# Mutations in a nanobody designed against Pseudomonas regulator of ribonuclease activity B

The starting design is a 126-residue nanobody: QVQLVESGGGLVQPGGSLRLSCVASGFPSSRFRYFTFGWFRQAPGKEREGLSRIYRGRRSTTSYSDSVKGRFTISRDNAKNTVYLQMNSLKPEDTAVYYCARIVKAGPGVNQFYYWGQGTQVTVSS

Its target is regulator of ribonuclease activity B from Pseudomonas: MAILEDLMNQVPTDIDVLISLDAQGDNFNTQRDVDFVFYAKALHQGEAAVGFINDFRFGTAKLETVSEEQHRILVTIHSQITQEVILCLSGYMACLARLFDLDYDGWGCIAQRPT

Numbering is sequential along each chain, not by antibody convention. CDR1 lies against the target helix around Glu5 to Pro12, CDR2 meets the target's acidic Asp101, Asp103 and Asp105, and CDR3 runs along target residues Gly106 to Ile110. All structures and effects on binding are computed, and none has been measured. Mutations are carried forward only where stated.

1. The Ala106→Val, Pro108→Phe mutant shows poorer predicted binding than the starting design. Binder Ala106 originally pairs its backbone with target Cys109, while Pro108 rests on target Cys109 and Ile110. The mutant cannot be placed reliably, so crowding by the larger side chains is only a possibility.

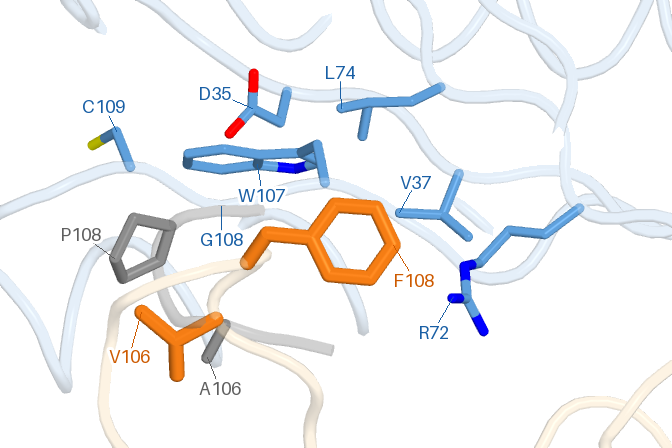
Ala106→Val and Pro108→Phe near target Val37, Leu74 and Cys109, with old side chains gray, new ones orange and target residues blue. In every panel, a dashed line is a polar contact in that particular model; only those that persist from model to model count as bonds in the text.

2. In the Tyr34→Phe, Ala106→Val mutant, the modelled interaction is weakened. Phenylalanine lacks the hydroxyl with which binder Tyr34 can hydrogen-bond to target Asp6. No dependable structure emerges, and although the shared valine casts suspicion on position 106, neither mutant isolates it.

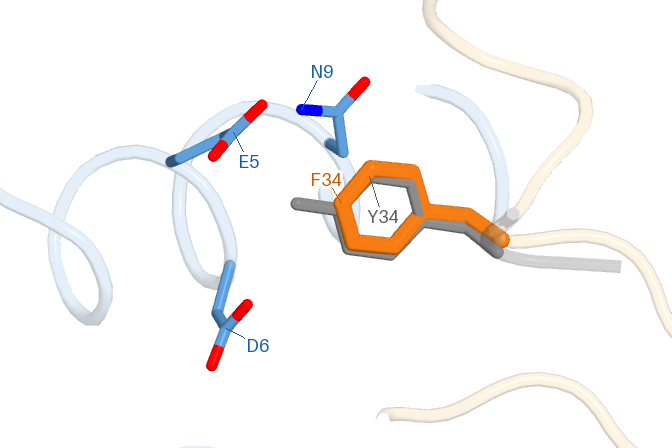
Tyr34→Phe beside target Glu5, Asp6 and Asn9.

3. The Arg31→Leu, Arg56→Ala mutant, built from the running best, is predicted to be much the weaker binder. Binder Arg31 touches target Pro12, and Arg56 hydrogen-bonds to target Gln10 and the Tyr104 backbone. Alanine's side chain cannot make those bonds, a plausible cause, though the mutant's placement is uncertain.

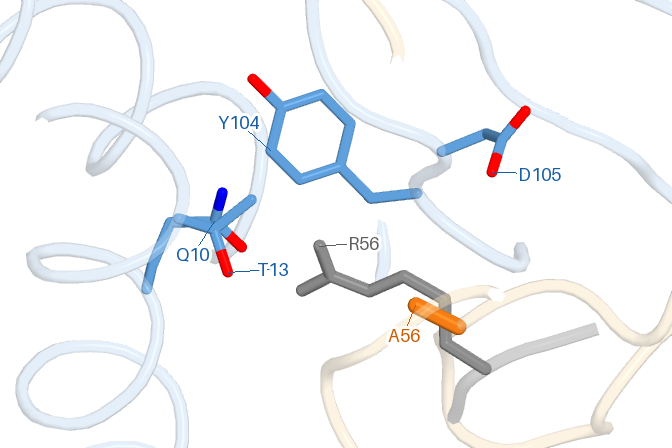
Arg56→Ala among target Gln10, Thr13, Tyr104 and Asp105.

4. With Thr36→Tyr and Lys105→Trp in place, predicted engagement is worse than for the running best. Binder Thr36 hydrogen-bonds to target Asp105, and Lys105 lies against target Val37, Gly106 and Trp107. Two large rings may not fit here, but there is no reliable structure to confirm this.

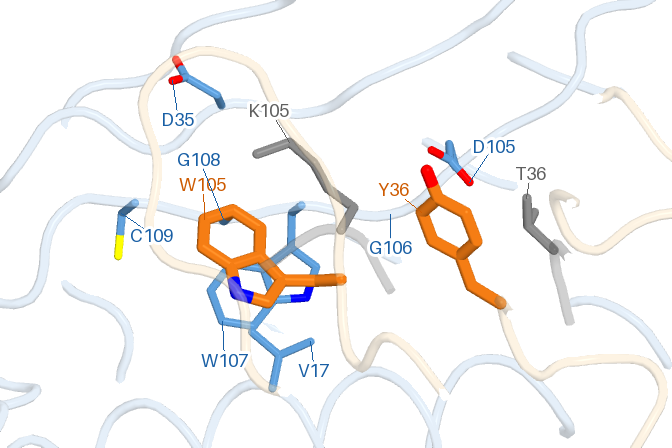
Thr36→Tyr and Lys105→Trp near target Val17, Asp105 and Trp107.

5. As a result of Ser60→Gly and Gly109→Arg, much predicted affinity is gained. Binder Gly109 offers target Asp35 only a backbone hydrogen bond, whereas Arg109 forms a salt bridge with it and leans on target Ile110. Ser60 has no steady contact and Gly60 merely grazes target Asp103, but the backbones of binder Arg58 and Arg59 now bond to that aspartate in place of Thr61. Charge pairing and a more flexible CDR2 may both help. This mutant becomes the running best.

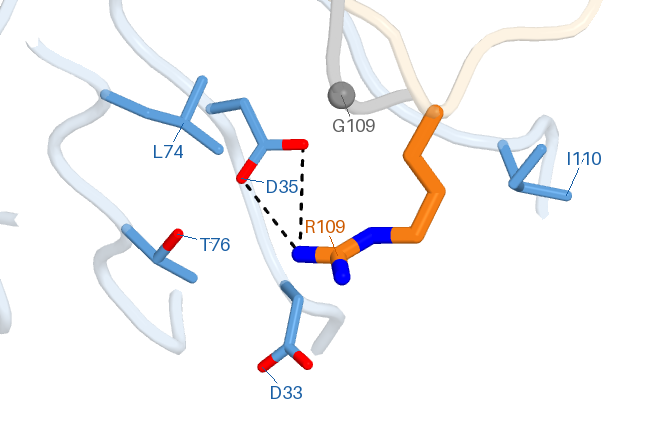
Gly109→Arg near target Asp33, Asp35 and Ile110.

6. The Arg109→Gly, Asn111→Val mutant shows far poorer computed binding. The salt bridge to target Asp35 disappears. Binder Asn111 hydrogen-bonds to target Gln24 and the Ala111 backbone, while valine only rests against Gln24. Either loss of polar contact could matter.

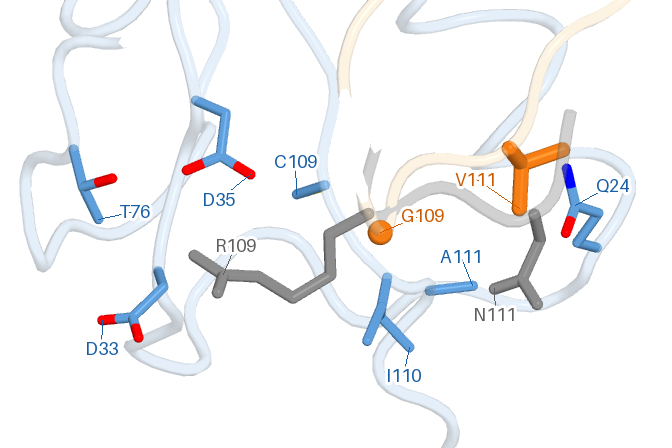
Arg109→Gly and Asn111→Val near target Gln24, Asp35 and Ile110.

7. In the Gly57→Met, Pro108→Tyr mutant, the predicted interaction is greatly weakened. Binder Gly57 skims target Asp103, and Pro108 sits on target Leu74. Glycine and proline both shape loops, so bulky replacements may distort CDR2 or CDR3, though the new contacts cannot be established.

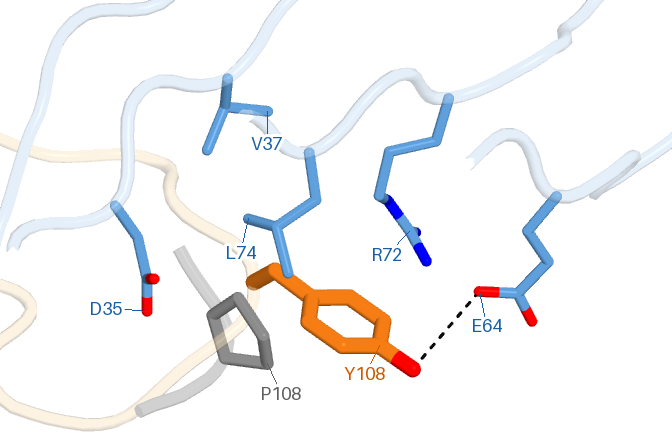
Pro108→Tyr near target Val37, Arg72 and Leu74.

8. Built from the running best, the Arg33→Asn, Arg59→Asp mutant is expected to be a far weaker binder. Binder Arg33 forms a salt bridge with target Glu5, and Arg59 forms one with target Asp101 while also contacting Asp103. No trustworthy placement results. Removing both positive charges and putting a carboxylate beside two aspartates probably works against this acidic surface.

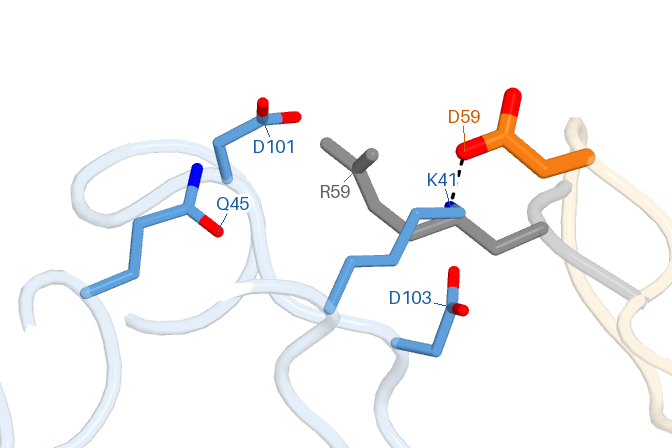
Arg59→Asp near target Lys41, Asp101 and Asp103.

9. With Arg109→Gly and Asn111→Pro in place, modelled engagement is far worse than for the running best. Gly109 makes no lasting contact, and Pro111 touches target Ile110 without asparagine's hydrogen bonds. Binder Lys105 also loses its bond to target Gln24, and Ala106 leaves target Val37, suggesting a wider disturbance of CDR3.

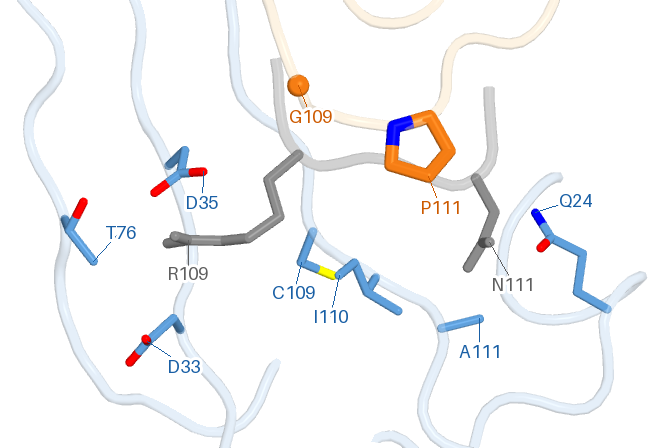
Arg109→Gly and Asn111→Pro near target Gln24, Asp35 and Ile110.

10. As a result of Arg109→Gly and Asn111→Asp, predicted affinity is lost. The salt bridge to target Asp35 gives way to a backbone hydrogen bond, and Asp111 finds no steady partner. That backbone bond may explain why the loss is smaller than in mutants 6 and 9.

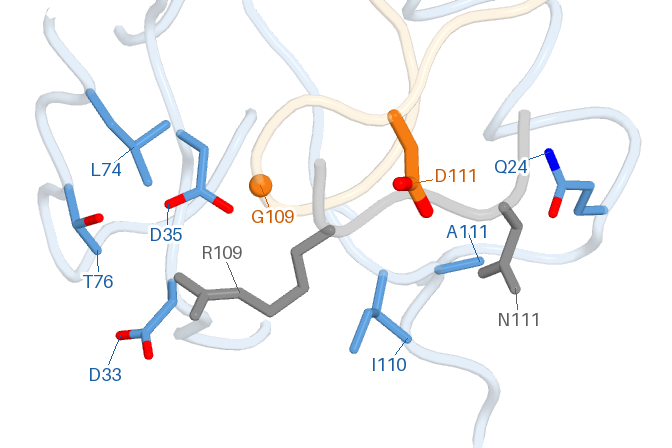
Arg109→Gly and Asn111→Asp near target Gln24, Asp35 and Ala111.

11. The Asn111→Glu, Phe113→Leu mutant shows poorer predicted binding. Glu111 only brushes target Gln24, without asparagine's hydrogen bonds, and Leu113 meets target Ser20 more loosely than phenylalanine does. Binder Val104 and Lys105 also lose packing against the target helix, which may outweigh the hydrogen bonds gained elsewhere.

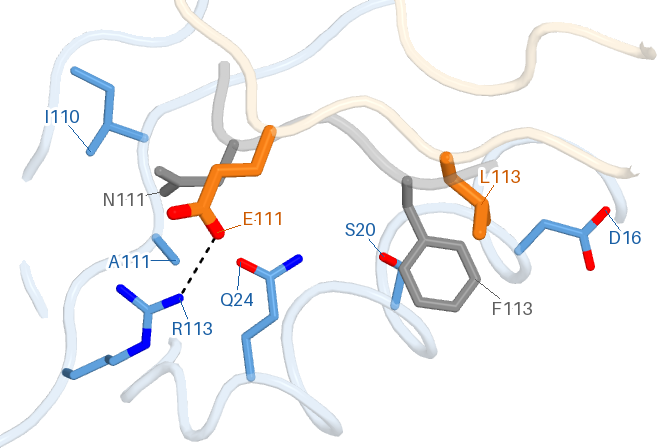
Asn111→Glu and Phe113→Leu near target Asp16, Ser20 and Gln24.

12. In the Arg109→Ser, Phe113→Leu mutant, the computed interaction is sharply weakened. Ser109 touches target Ile110 and hydrogen-bonds to Asp35, but cannot pair with its charge. Leu113 contacts target Asp16 and Ser20, while binder Val104 again loses target Asp16 and Val17. A neutral hydrogen bond seems a poor substitute for the salt bridge, although leucine may share the blame.

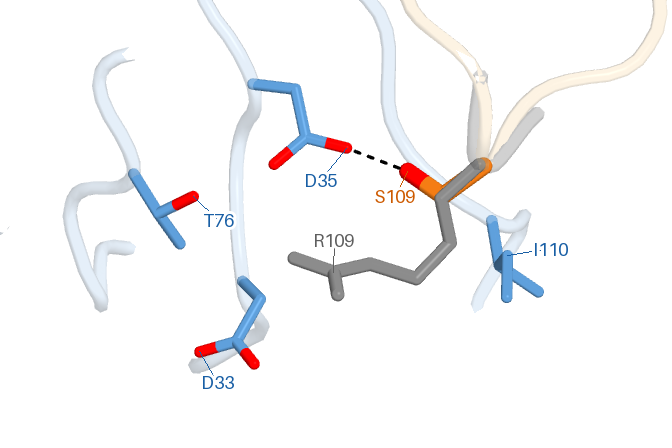
Arg109→Ser near target Asp33, Asp35 and Ile110.

13. The Arg59→Tyr, Arg102→His mutant, derived from the running best, is predicted to bind far more weakly. Tyr59 still contacts target Lys41, Asp101 and Asp103, but has no salt bridge. His102 gives up arginine's salt bridge to target Asp16 and gains no stable contact. Lost positive charge is again a likely cause.

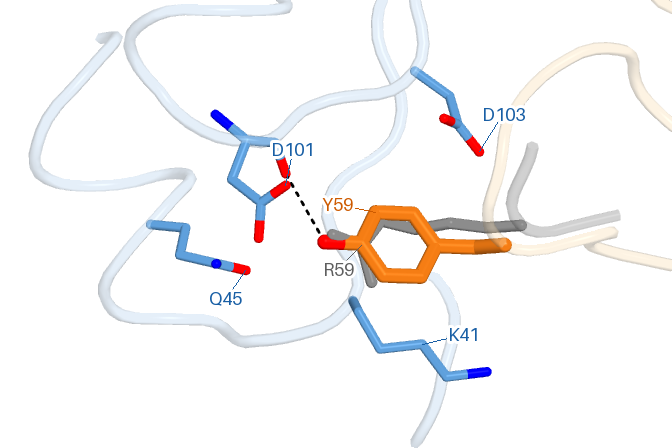
Arg59→Tyr near target Lys41, Asp101 and Asp103.

14. With Tyr55→Gly and Val110→Thr in place, predicted engagement is better than for the running best. Removing the Tyr55 ring sacrifices packing on target Tyr39 and Asp105, and binder Thr36 loses its bond to Asp105. However, binder Arg53 now forms a salt bridge with that aspartate, perhaps using the vacated space. Thr110 keeps valine's contact with target Gly108 and adds a hydrogen bond to the Cys109 backbone. The two contributions cannot be separated, and both mutations are kept.

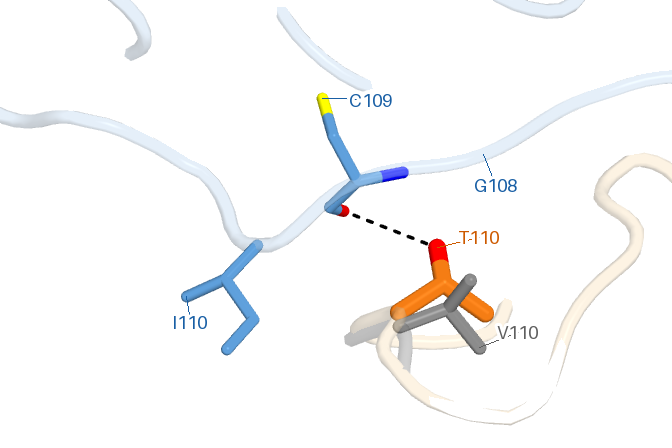
Val110→Thr beside target Gly108, Cys109 and Ile110.

15. As a result of Arg56→Thr and Pro108→Ser, much predicted affinity is lost. Thr56 retains the bond to the target Tyr104 backbone, but loses the bond to target Gln10 and the packing on Tyr104 and Asp105. Ser108 scarcely reaches target Leu74, on which proline rests. Arginine's reach and proline's rigidity may both matter.

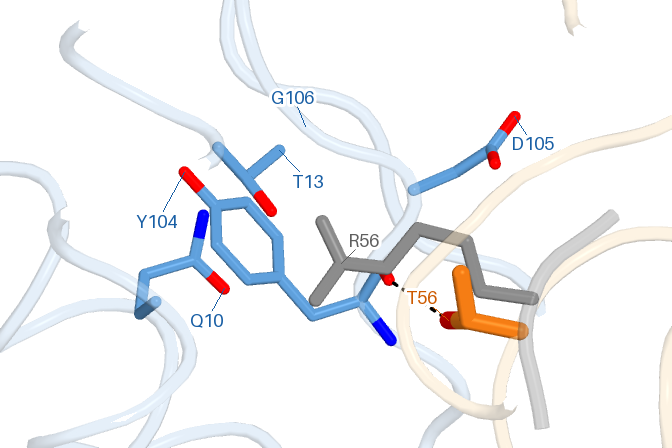
Arg56→Thr near target Gln10, Tyr104 and Asp105.

16. The Arg31→Tyr, Asn111→Asp mutant shows better predicted binding. Tyr31 keeps the contact with target Pro12 and adds Asn9, as suits a broad ring against a helix. Binder Tyr34 gains contact with target Gln10, although Arg33 loses target Glu5. Asp111 drops asparagine's hydrogen bonds and only grazes the target. Those bonds thus appear dispensable, which points to Arg109→Gly as the likelier cause in mutant 10. Both mutations are kept.

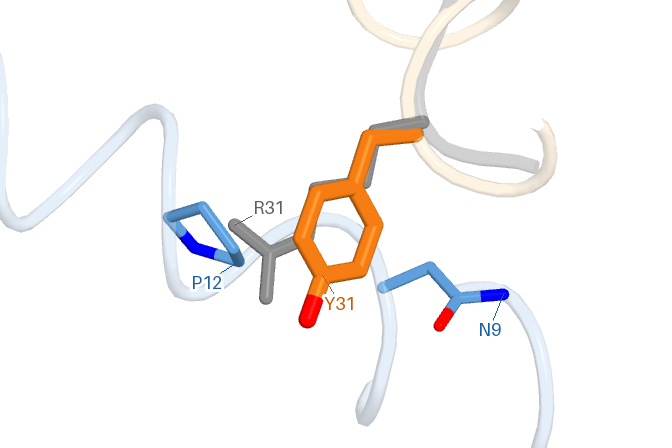
Arg31→Tyr beside target Asn9 and Pro12.

Mutant 16 is the best design overall, with far better predicted binding than the start and a confidently modelled interface. It carries Arg31→Tyr, Tyr55→Gly, Ser60→Gly, Gly109→Arg, Val110→Thr and Asn111→Asp.

Its sequence is: QVQLVESGGGLVQPGGSLRLSCVASGFPSSYFRYFTFGWFRQAPGKEREGLSRIGRGRRGTTSYSDSVKGRFTISRDNAKNTVYLQMNSLKPEDTAVYYCARIVKAGPRTDQFYYWGQGTQVTVSS

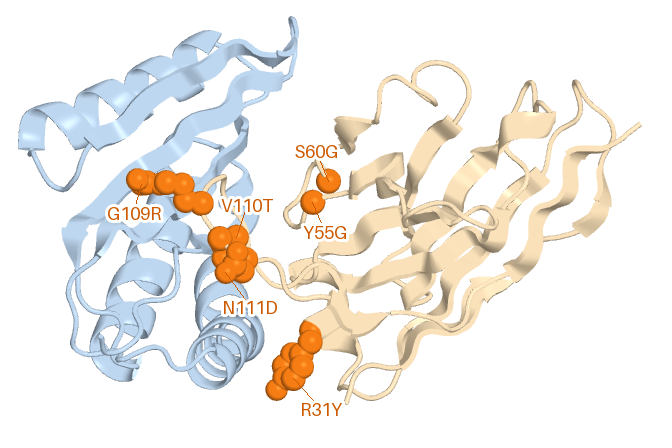
The final complex, with the target pale blue, the binder pale orange and side chains that differ from the start as orange spheres.

The predictions chiefly favor long, positive side chains facing the target's aspartates. Binder Arg109 pairs with target Asp33 and Asp35, Arg58 and Arg59 with target Asp101, Arg53 with target Asp105, Arg102 with target Asp16, and Arg33 with target Asp6. Binder Arg56 supplies the reach to link target Gln10 and Tyr104.

They also favor aromatic rings at binder positions 31, 34 and 113 against the target's helical surface, alongside Val104 and Lys105. Compact residues suit the target's strands and adjoining loop: Ala106 for backbone pairing, Pro108 for packing and Thr110 for a hydrogen bond. Glycine is accommodated at binder positions 55 and 60, and position 111 needs no strong contact.

Because mutations come in pairs, single-position preferences remain inferences. The predictions nonetheless argue against neutralizing or reversing the salt-bridging arginines, shortening binder Arg56, or adding bulk at binder positions 36, 57, 105, 106 and 108.